# Shaping a nanobody against BamC

The target is BamC, a subunit of the β-barrel assembly machine, from Aidingimonas; the sequence may cover only one domain.

Target sequence: MKGRFLIPSMLLMLAVTGCTTTPLPEQPRAQVMAVDAGAALQEAALMFADKGYVVRYADADLGRIDAERIGRPAYRVRLEVVEQGDRVLVSFSGRRGSQPIDPVSFDPLLAELQARLGRSP

Starting nanobody: QVQLQESGGGLVQAGGSLRLSCAASGRTFSIYHVGWFRQAPGKEREFVAAIIWSSGSTNYADSVKGRFTISRDNAKNTVYLQMNSLKPEDTAVYYCAALVLPPKYDVYTYWGQGTQVTVSS

Backbone model:
Amino acid sequence: MKGRFLIPSMLLMLAVTGCTTTPLPEQPRAQVMAVDAGAALQEAALMFADKGYVVRYADADLGRIDAERIGRPAYRVRLEVVEQGDRVLVSFSGRRGSQPIDPVSFDPLLAELQARLGRSP
Amino acid sequence: QVQLQESGGGLVQAGGSLRLSCAASGRTFSIYHVGWFRQAPGKEREFVAAIIWSSGSTNYADSVKGRFTISRDNAKNTVYLQMNSLKPEDTAVYYCAALVLPPKYDVYTYWGQGTQVTVSS
């Protein structure tokens, strides 16, 4: 009886899988508003604070607010405001942990911001 | 413009207490809330506690509830973080940050330079 075993090549062990985990890109939920950029940023900061977010970063010159709702995983939201003539582009994006938040999930925040900006004191 | 100066950090034994102070100067009437954050080596900066300037409403990270208390002295424009029952995992640089809403629809955050808290076993 002649049994022959082929020795498996160790060359497969040299294939180092450079598993680079590339994060999925955040996709924004955006809308154009006929408001002042500063007013949009200020009302957004108040809205985030009133909804129990911690505002980690706010800069009117950059047109940016970063806010976080504490949780496991953390719910991190970025609001950006870009001037476009007499209007502004307002966008929400973010991550829940490492996962991008679906843009439609920002619809309640967007609607609340619009309501705040439309109120007459 | 708001400037923030932290103080009260130091070395303390586990189970001990420290009181951090964050003194605000400048246009302090525009402060909306003040928060404490901390950063341990090799970790992201994390939220600890916040207080709304006018109402005194507070918010705490789950990891510090029942041990830490944030408070404000209106006359001194100073926010305190009373830290009790300290643990080695509370070792970090502690930063205060102010969310500021100046007149005319601006919004900014201002940060202190930080104070080191070290909790030894």

Every structure and outcome here comes from computation, not measurement. Residues are numbered sequentially along each chain, not by an antibody scheme.

The starting design lies across a target helix and a neighbouring strand. Binder Tyr32, Leu101 and Tyr105 rest on the helix. In the third binding loop, CDR3, Thr109 and Val107 form backbone hydrogen bonds with target Ala58 and Ala60. Framework residues Phe37 and Phe47 cover target Val54, while binder Glu44 pairs with target Arg76. Each round modifies the best design so far and is compared with it.

## 1. Val107Phe

As a result of Val107Phe, predicted affinity is lost. The valine sits against target Leu41 and Ala58, and the variant cannot be placed reliably. A phenyl ring is probably too bulky for this space between helix and strand. Valine stays.

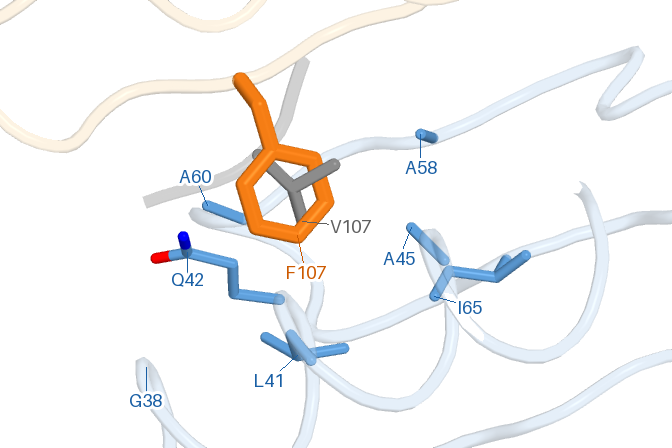
Val107Phe near target Leu41, Ala58 and Ala60, with the old side chain gray, the new one orange and target residues blue. Only one of the repeated predictions is pictured each time, with dashes for its possible hydrogen bonds; the text follows the consensus of the predictions, so the two can differ.

## 2. Asp106Gly + Val107Thr

Modelling suggests that, upon Asp106Gly + Val107Thr, the binder loses affinity. Asp106 touches target Ala60 and hydrogen-bonds through its backbone to Gln42; the variant's position is uncertain. Glycine may loosen the loop, and threonine brings a hydroxyl to a nonpolar spot, but their effects cannot be separated. Neither is kept.

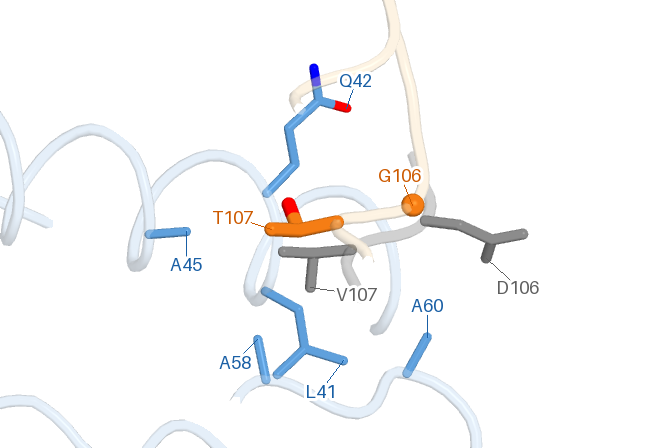
Asp106Gly + Val107Thr beside target Leu41, Gln42, Ala58 and Ala60.

## 3. Tyr108Lys

Tyr108Lys is expected to leave binding about as it is. Tyrosine lies over target Asp59, Ala60 and Asp61, hydrogen-bonding to the last. Lysine only grazes Ala58 and Asp59 and forms no salt bridge. Its positive charge near the aspartates may offset the lost contacts. Tyrosine is retained.

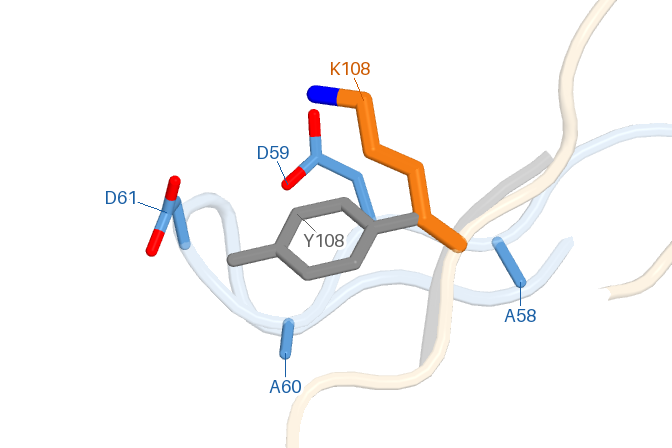
Tyr108Lys beside target Asp59, Ala60 and Asp61.

## 4. Thr109Gln

For Thr109Gln, the predicted outcome is a large loss of affinity. Threonine nestles against target Tyr57 and Ala58, with its hydroxyl bonded to the Ala58 backbone. No dependable arrangement emerges for glutamine, whose long polar side chain may not fit so close to the strand. It is discarded.

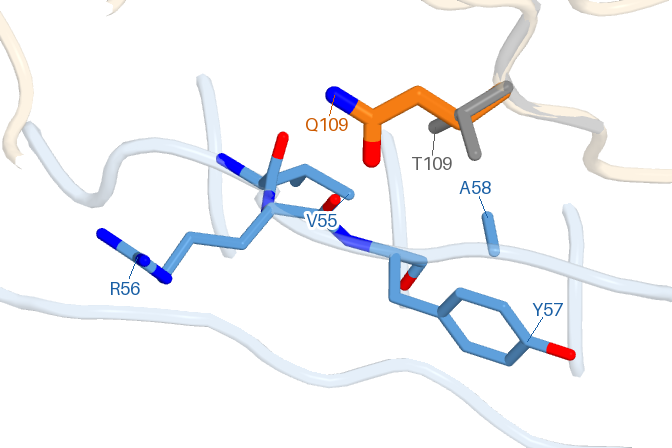
Thr109Gln, overlaid on the earlier design's pose, near target Val55 to Ala58.

## 5. Thr109Gly

Modelled against the target, Thr109Gly shows a large loss in affinity. Again the complex is poorly defined. Glycine cannot replace threonine's contact with target Tyr57, and its flexibility may undermine the backbone pairing with Ala58. Excess length is apparently not the only hazard here, and threonine stays.

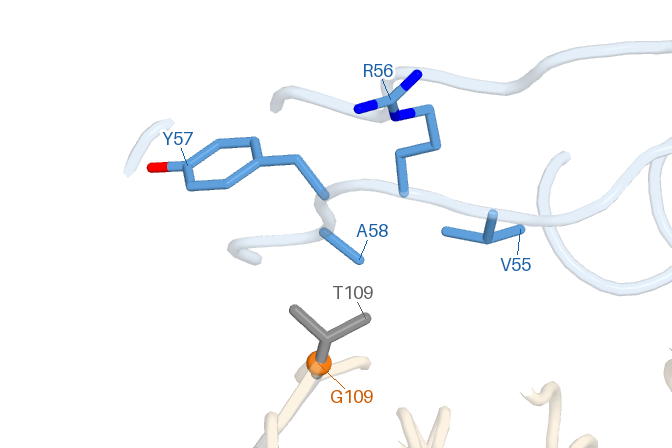
Thr109Gly beside target Val55 to Ala58.

## 6. Leu99Asp

The Leu99Asp variant is predicted to bind far less strongly than the best design so far. Leucine makes a hydrophobic contact with target Val55, whereas the variant finds no convincing placement. Burying a carboxylate there would strip away its water without supplying a partner. Leucine remains.

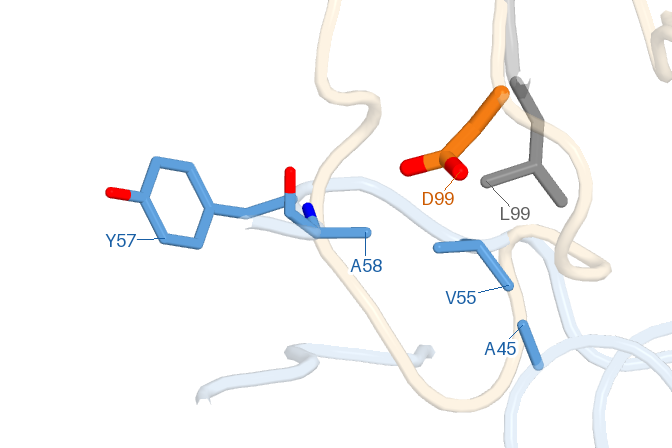
Leu99Asp, overlaid on the earlier design's pose, near target Ala45 and Val55.

## 7. Thr109Glu

With Thr109Glu, much of the predicted affinity is lost. Threonine's fit against target Tyr57 and Ala58 gives way to an unresolved complex. Since neutral glutamine fares similarly, length and polarity may matter more than charge. The substitution is dropped.

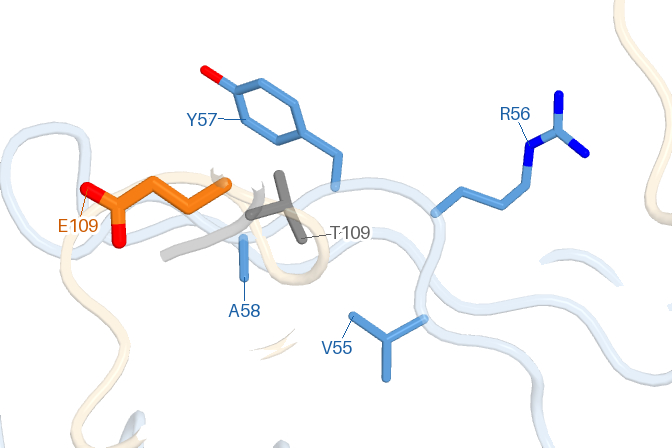
Thr109Glu, overlaid on the earlier design's pose, near target Val55 to Ala58.

## 8. Leu101Gln + Asp106His

Modelling suggests that Leu101Gln + Asp106His costs the binder a great deal of affinity. Leu101 leans on target Gln42 and Leu46, and Asp106 also meets Gln42; the variant's contacts cannot be trusted. Losing a hydrophobic contact with the helix is a plausible cause, though histidine could equally be responsible. Both are set aside.

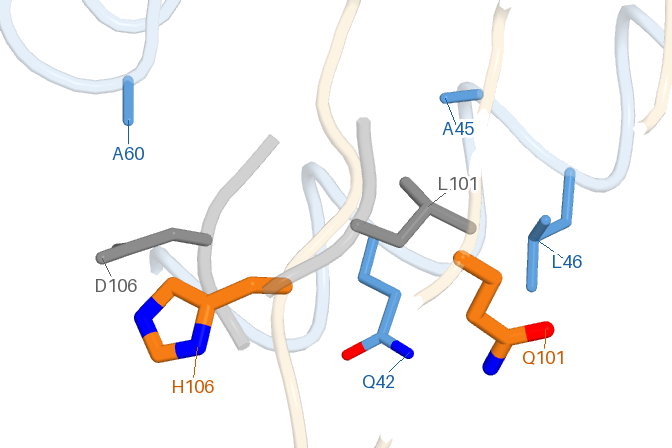
Leu101Gln + Asp106His beside target Gln42, Leu46 and Ala60.

## 9. Leu99Ile

Leu99Ile is expected to weaken binding sharply. No reliable model replaces leucine's contact with target Val55. Isoleucine is just as large and as hydrophobic but branches nearer the backbone, so this position appears to need shape as well as nonpolar character. Leucine is kept.

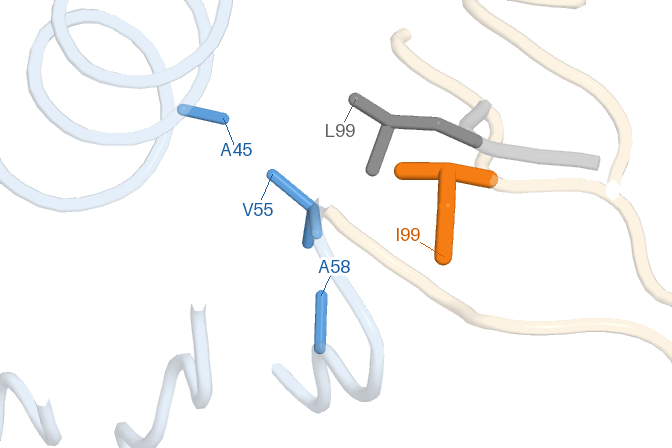
Leu99Ile beside target Ala45, Val55 and Ala58.

## 10. Tyr108Ile

For Tyr108Ile, the prediction is a steep fall in affinity, with no clear binding geometry. Isoleucine offers target Asp59 and Asp61 neither tyrosine's hydrogen bond nor lysine's charge. This acidic patch seems to need a polar partner, and isoleucine is not adopted.

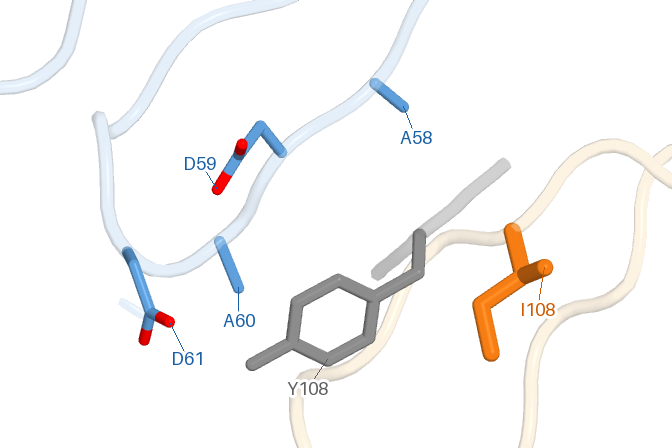
Tyr108Ile beside target Asp59, Ala60 and Asp61.

## 11. Tyr108Arg

Modelled against the target, Tyr108Arg shows a gain in affinity. Where tyrosine hydrogen-bonds to target Asp61, arginine forms salt bridges with both Asp59 and Asp61. Its broad guanidinium group can probably span them in a way lysine's single amine cannot. Binder His33 and Tyr105 gain contacts, while Asp106 and Val107 give some up. Arginine is carried forward.

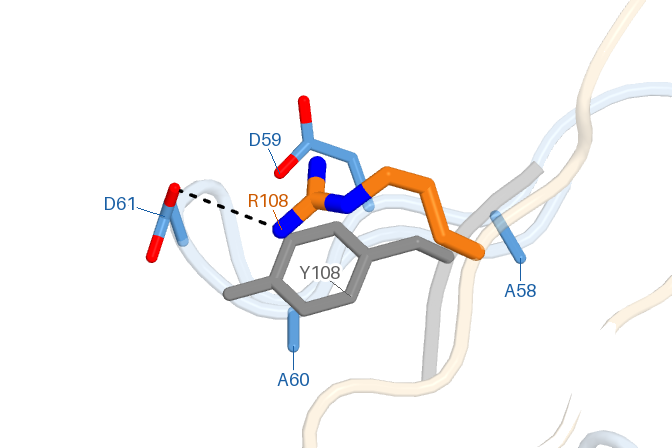
Tyr108Arg beside target Asp59, Ala60 and Asp61.

## 12. Thr109Val

The Thr109Val variant is predicted to bind far more strongly than the best design so far. Swapping a hydroxyl for a methyl sacrifices the side-chain hydrogen bond to target Ala58 but preserves the backbone pairing. Valine touches Val55, Tyr57 and Ala58, as threonine does in the current design, and adds Arg56, which binder Trp111 now also contacts.

Taken with the glutamine, glycine and glutamate results, this suggests a site that wants a compact, β-branched residue, preferably nonpolar. Valine is adopted.

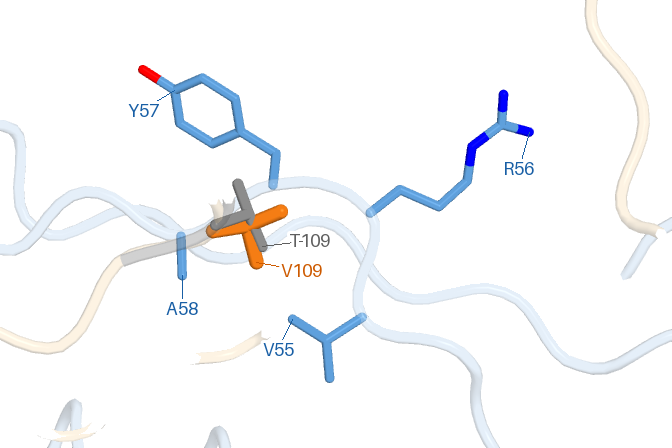
Thr109Val beside target Val55 to Ala58.

## 13. Pro103Gly + Tyr105Gly

As a result of Pro103Gly + Tyr105Gly, predicted affinity is gained. Proline has no persistent target contact, while tyrosine lies on target Asp36, Gly38, Ala39 and Gln42. Afterwards, both glycines and binder Asp106 hydrogen-bond through their backbones to Gln42. Val107 regains target Ala58, and Asp106 no longer sits close to the like charge of target Asp61.

Glycine's freedom may let the loop settle around Gln42, though neither substitution can be credited alone. Both are kept.

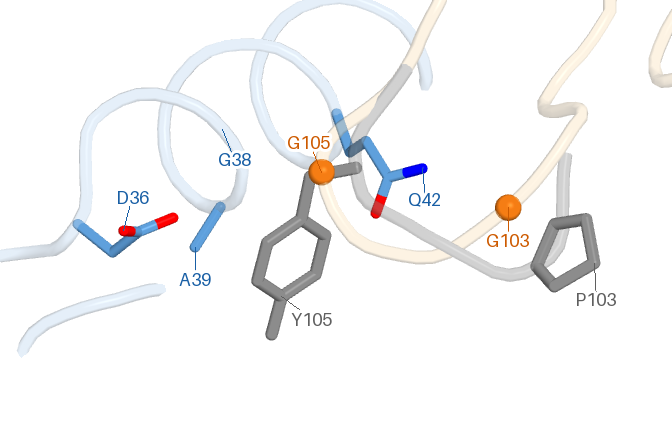
Pro103Gly + Tyr105Gly beside target Asp36, Gly38, Ala39 and Gln42.

## 14. Leu99Glu + Lys104Arg

Modelling suggests that, upon Leu99Glu + Lys104Arg, the binder loses much of its affinity. Leu99 now contacts target Ala45 as well as Val55, while Lys104 only brushes Gln42. The variant has no well-defined placement. Earlier results at position 99 make glutamate the likelier cause, although it is not tested alone. Neither is retained.

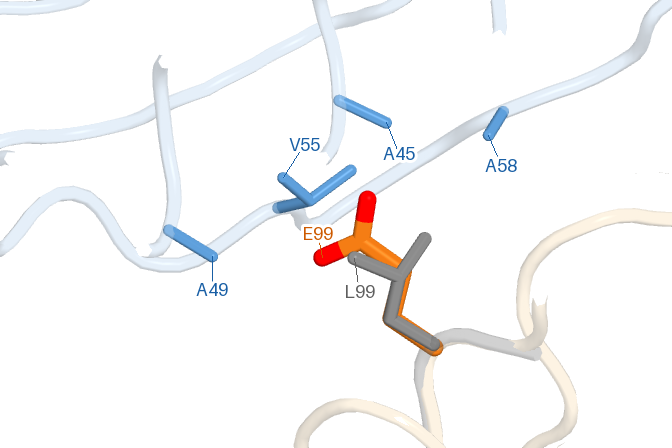
Leu99Glu, overlaid on the earlier design's pose, near target Ala45, Ala49 and Val55.

## 15. Arg108Lys

Arg108Lys is expected to weaken binding. The salt bridges to target Asp59 and Asp61 disappear, leaving only a glancing contact with Ala58. Binder Val107 also loses its backbone bond to target Ala60, and Leu101 its contact with Gln42. As round 3 suggests, charge alone does not engage both aspartates. Arginine stays.

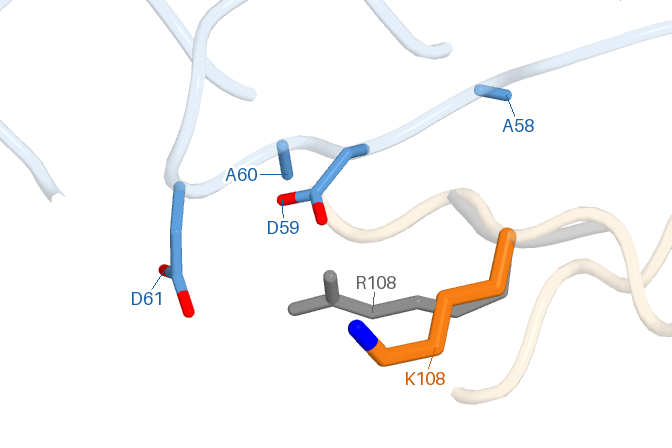
Arg108Lys beside target Ala58, Asp59 and Asp61.

## 16. Ile52Thr

For Ile52Thr, the predicted outcome is essentially no change in affinity. This CDR2 isoleucine just skims target Ala49 and Asp50, and threonine makes no lasting contact, so the position seems peripheral. Binder Trp111 loses a hydrogen bond to the target Arg56 backbone without evident cost. Isoleucine remains.

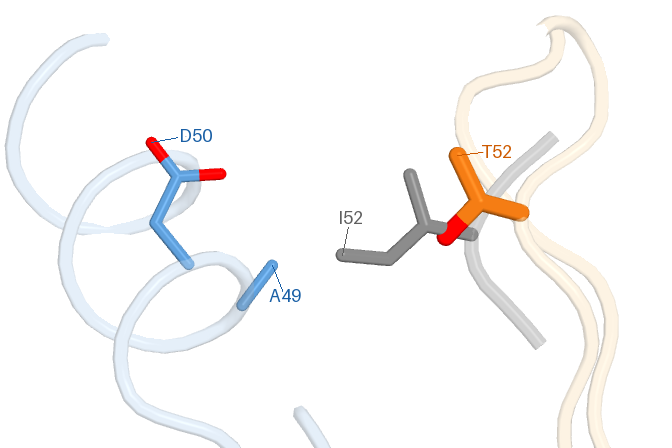
Ile52Thr near target Ala49 and Asp50.

## 17. His33Gln

Modelled against the target, His33Gln shows a gain in affinity. This CDR1 histidine rests on target Ala49 and Val54. Glutamine keeps the Val54 contact and hydrogen-bonds to the backbones of Tyr53 and Val55, while binder Ala50 also comes to touch Val54. An amide can both donate and accept hydrogen bonds, which probably suits this exposed backbone. Glutamine is kept.

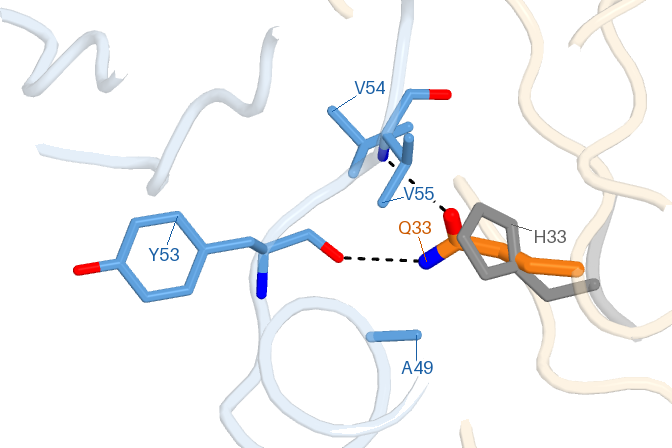
His33Gln beside target Ala49, Tyr53, Val54 and Val55.

## The resulting design

The best design overall carries His33Gln + Pro103Gly + Tyr105Gly + Tyr108Arg + Thr109Val. Its interface is modelled with confidence, and it is predicted to bind far better than the starting nanobody.

Final sequence: QVQLQESGGGLVQAGGSLRLSCAASGRTFSIYQVGWFRQAPGKEREFVAAIIWSSGSTNYADSVKGRFTISRDNAKNTVYLQMNSLKPEDTAVYYCAALVLPGKGDVRVYWGQGTQVTVSS

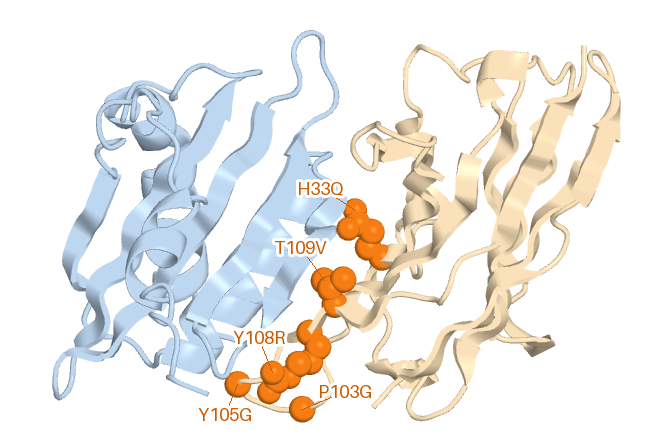
The whole final complex, with the target pale blue, the binder pale orange and side chains that differ from the start as orange spheres.

## What this target wants from a binder

The predictions favor a CDR3 that pairs its backbone with target Ala58 and Ala60, using compact valines at binder positions 107 and 109. Between them, arginine at 108 suits the target's Asp59 and Asp61. Leucine at binder position 99 fits target Ala45 and Val55, and glutamine at 33 meets the backbone of target Tyr53 and Val55. Glycines at binder positions 103 and 105, tested only together, bring the loop's backbone to target Gln42.

Binder Tyr32 and Leu101 on the helix, Phe37 and Phe47 on target Val54, and the Glu44 salt bridge to target Arg76 persist from start to finish, though their individual contributions are untested.

In the binder, the predictions argue against a bulky ring at 107, glycine or long polar side chains at 109, and acidic residues at 99. They also discourage isoleucine at 99 or 108, and lysine in place of arginine at 108: a side chain of the same chemical class may still lack the shape this surface favors.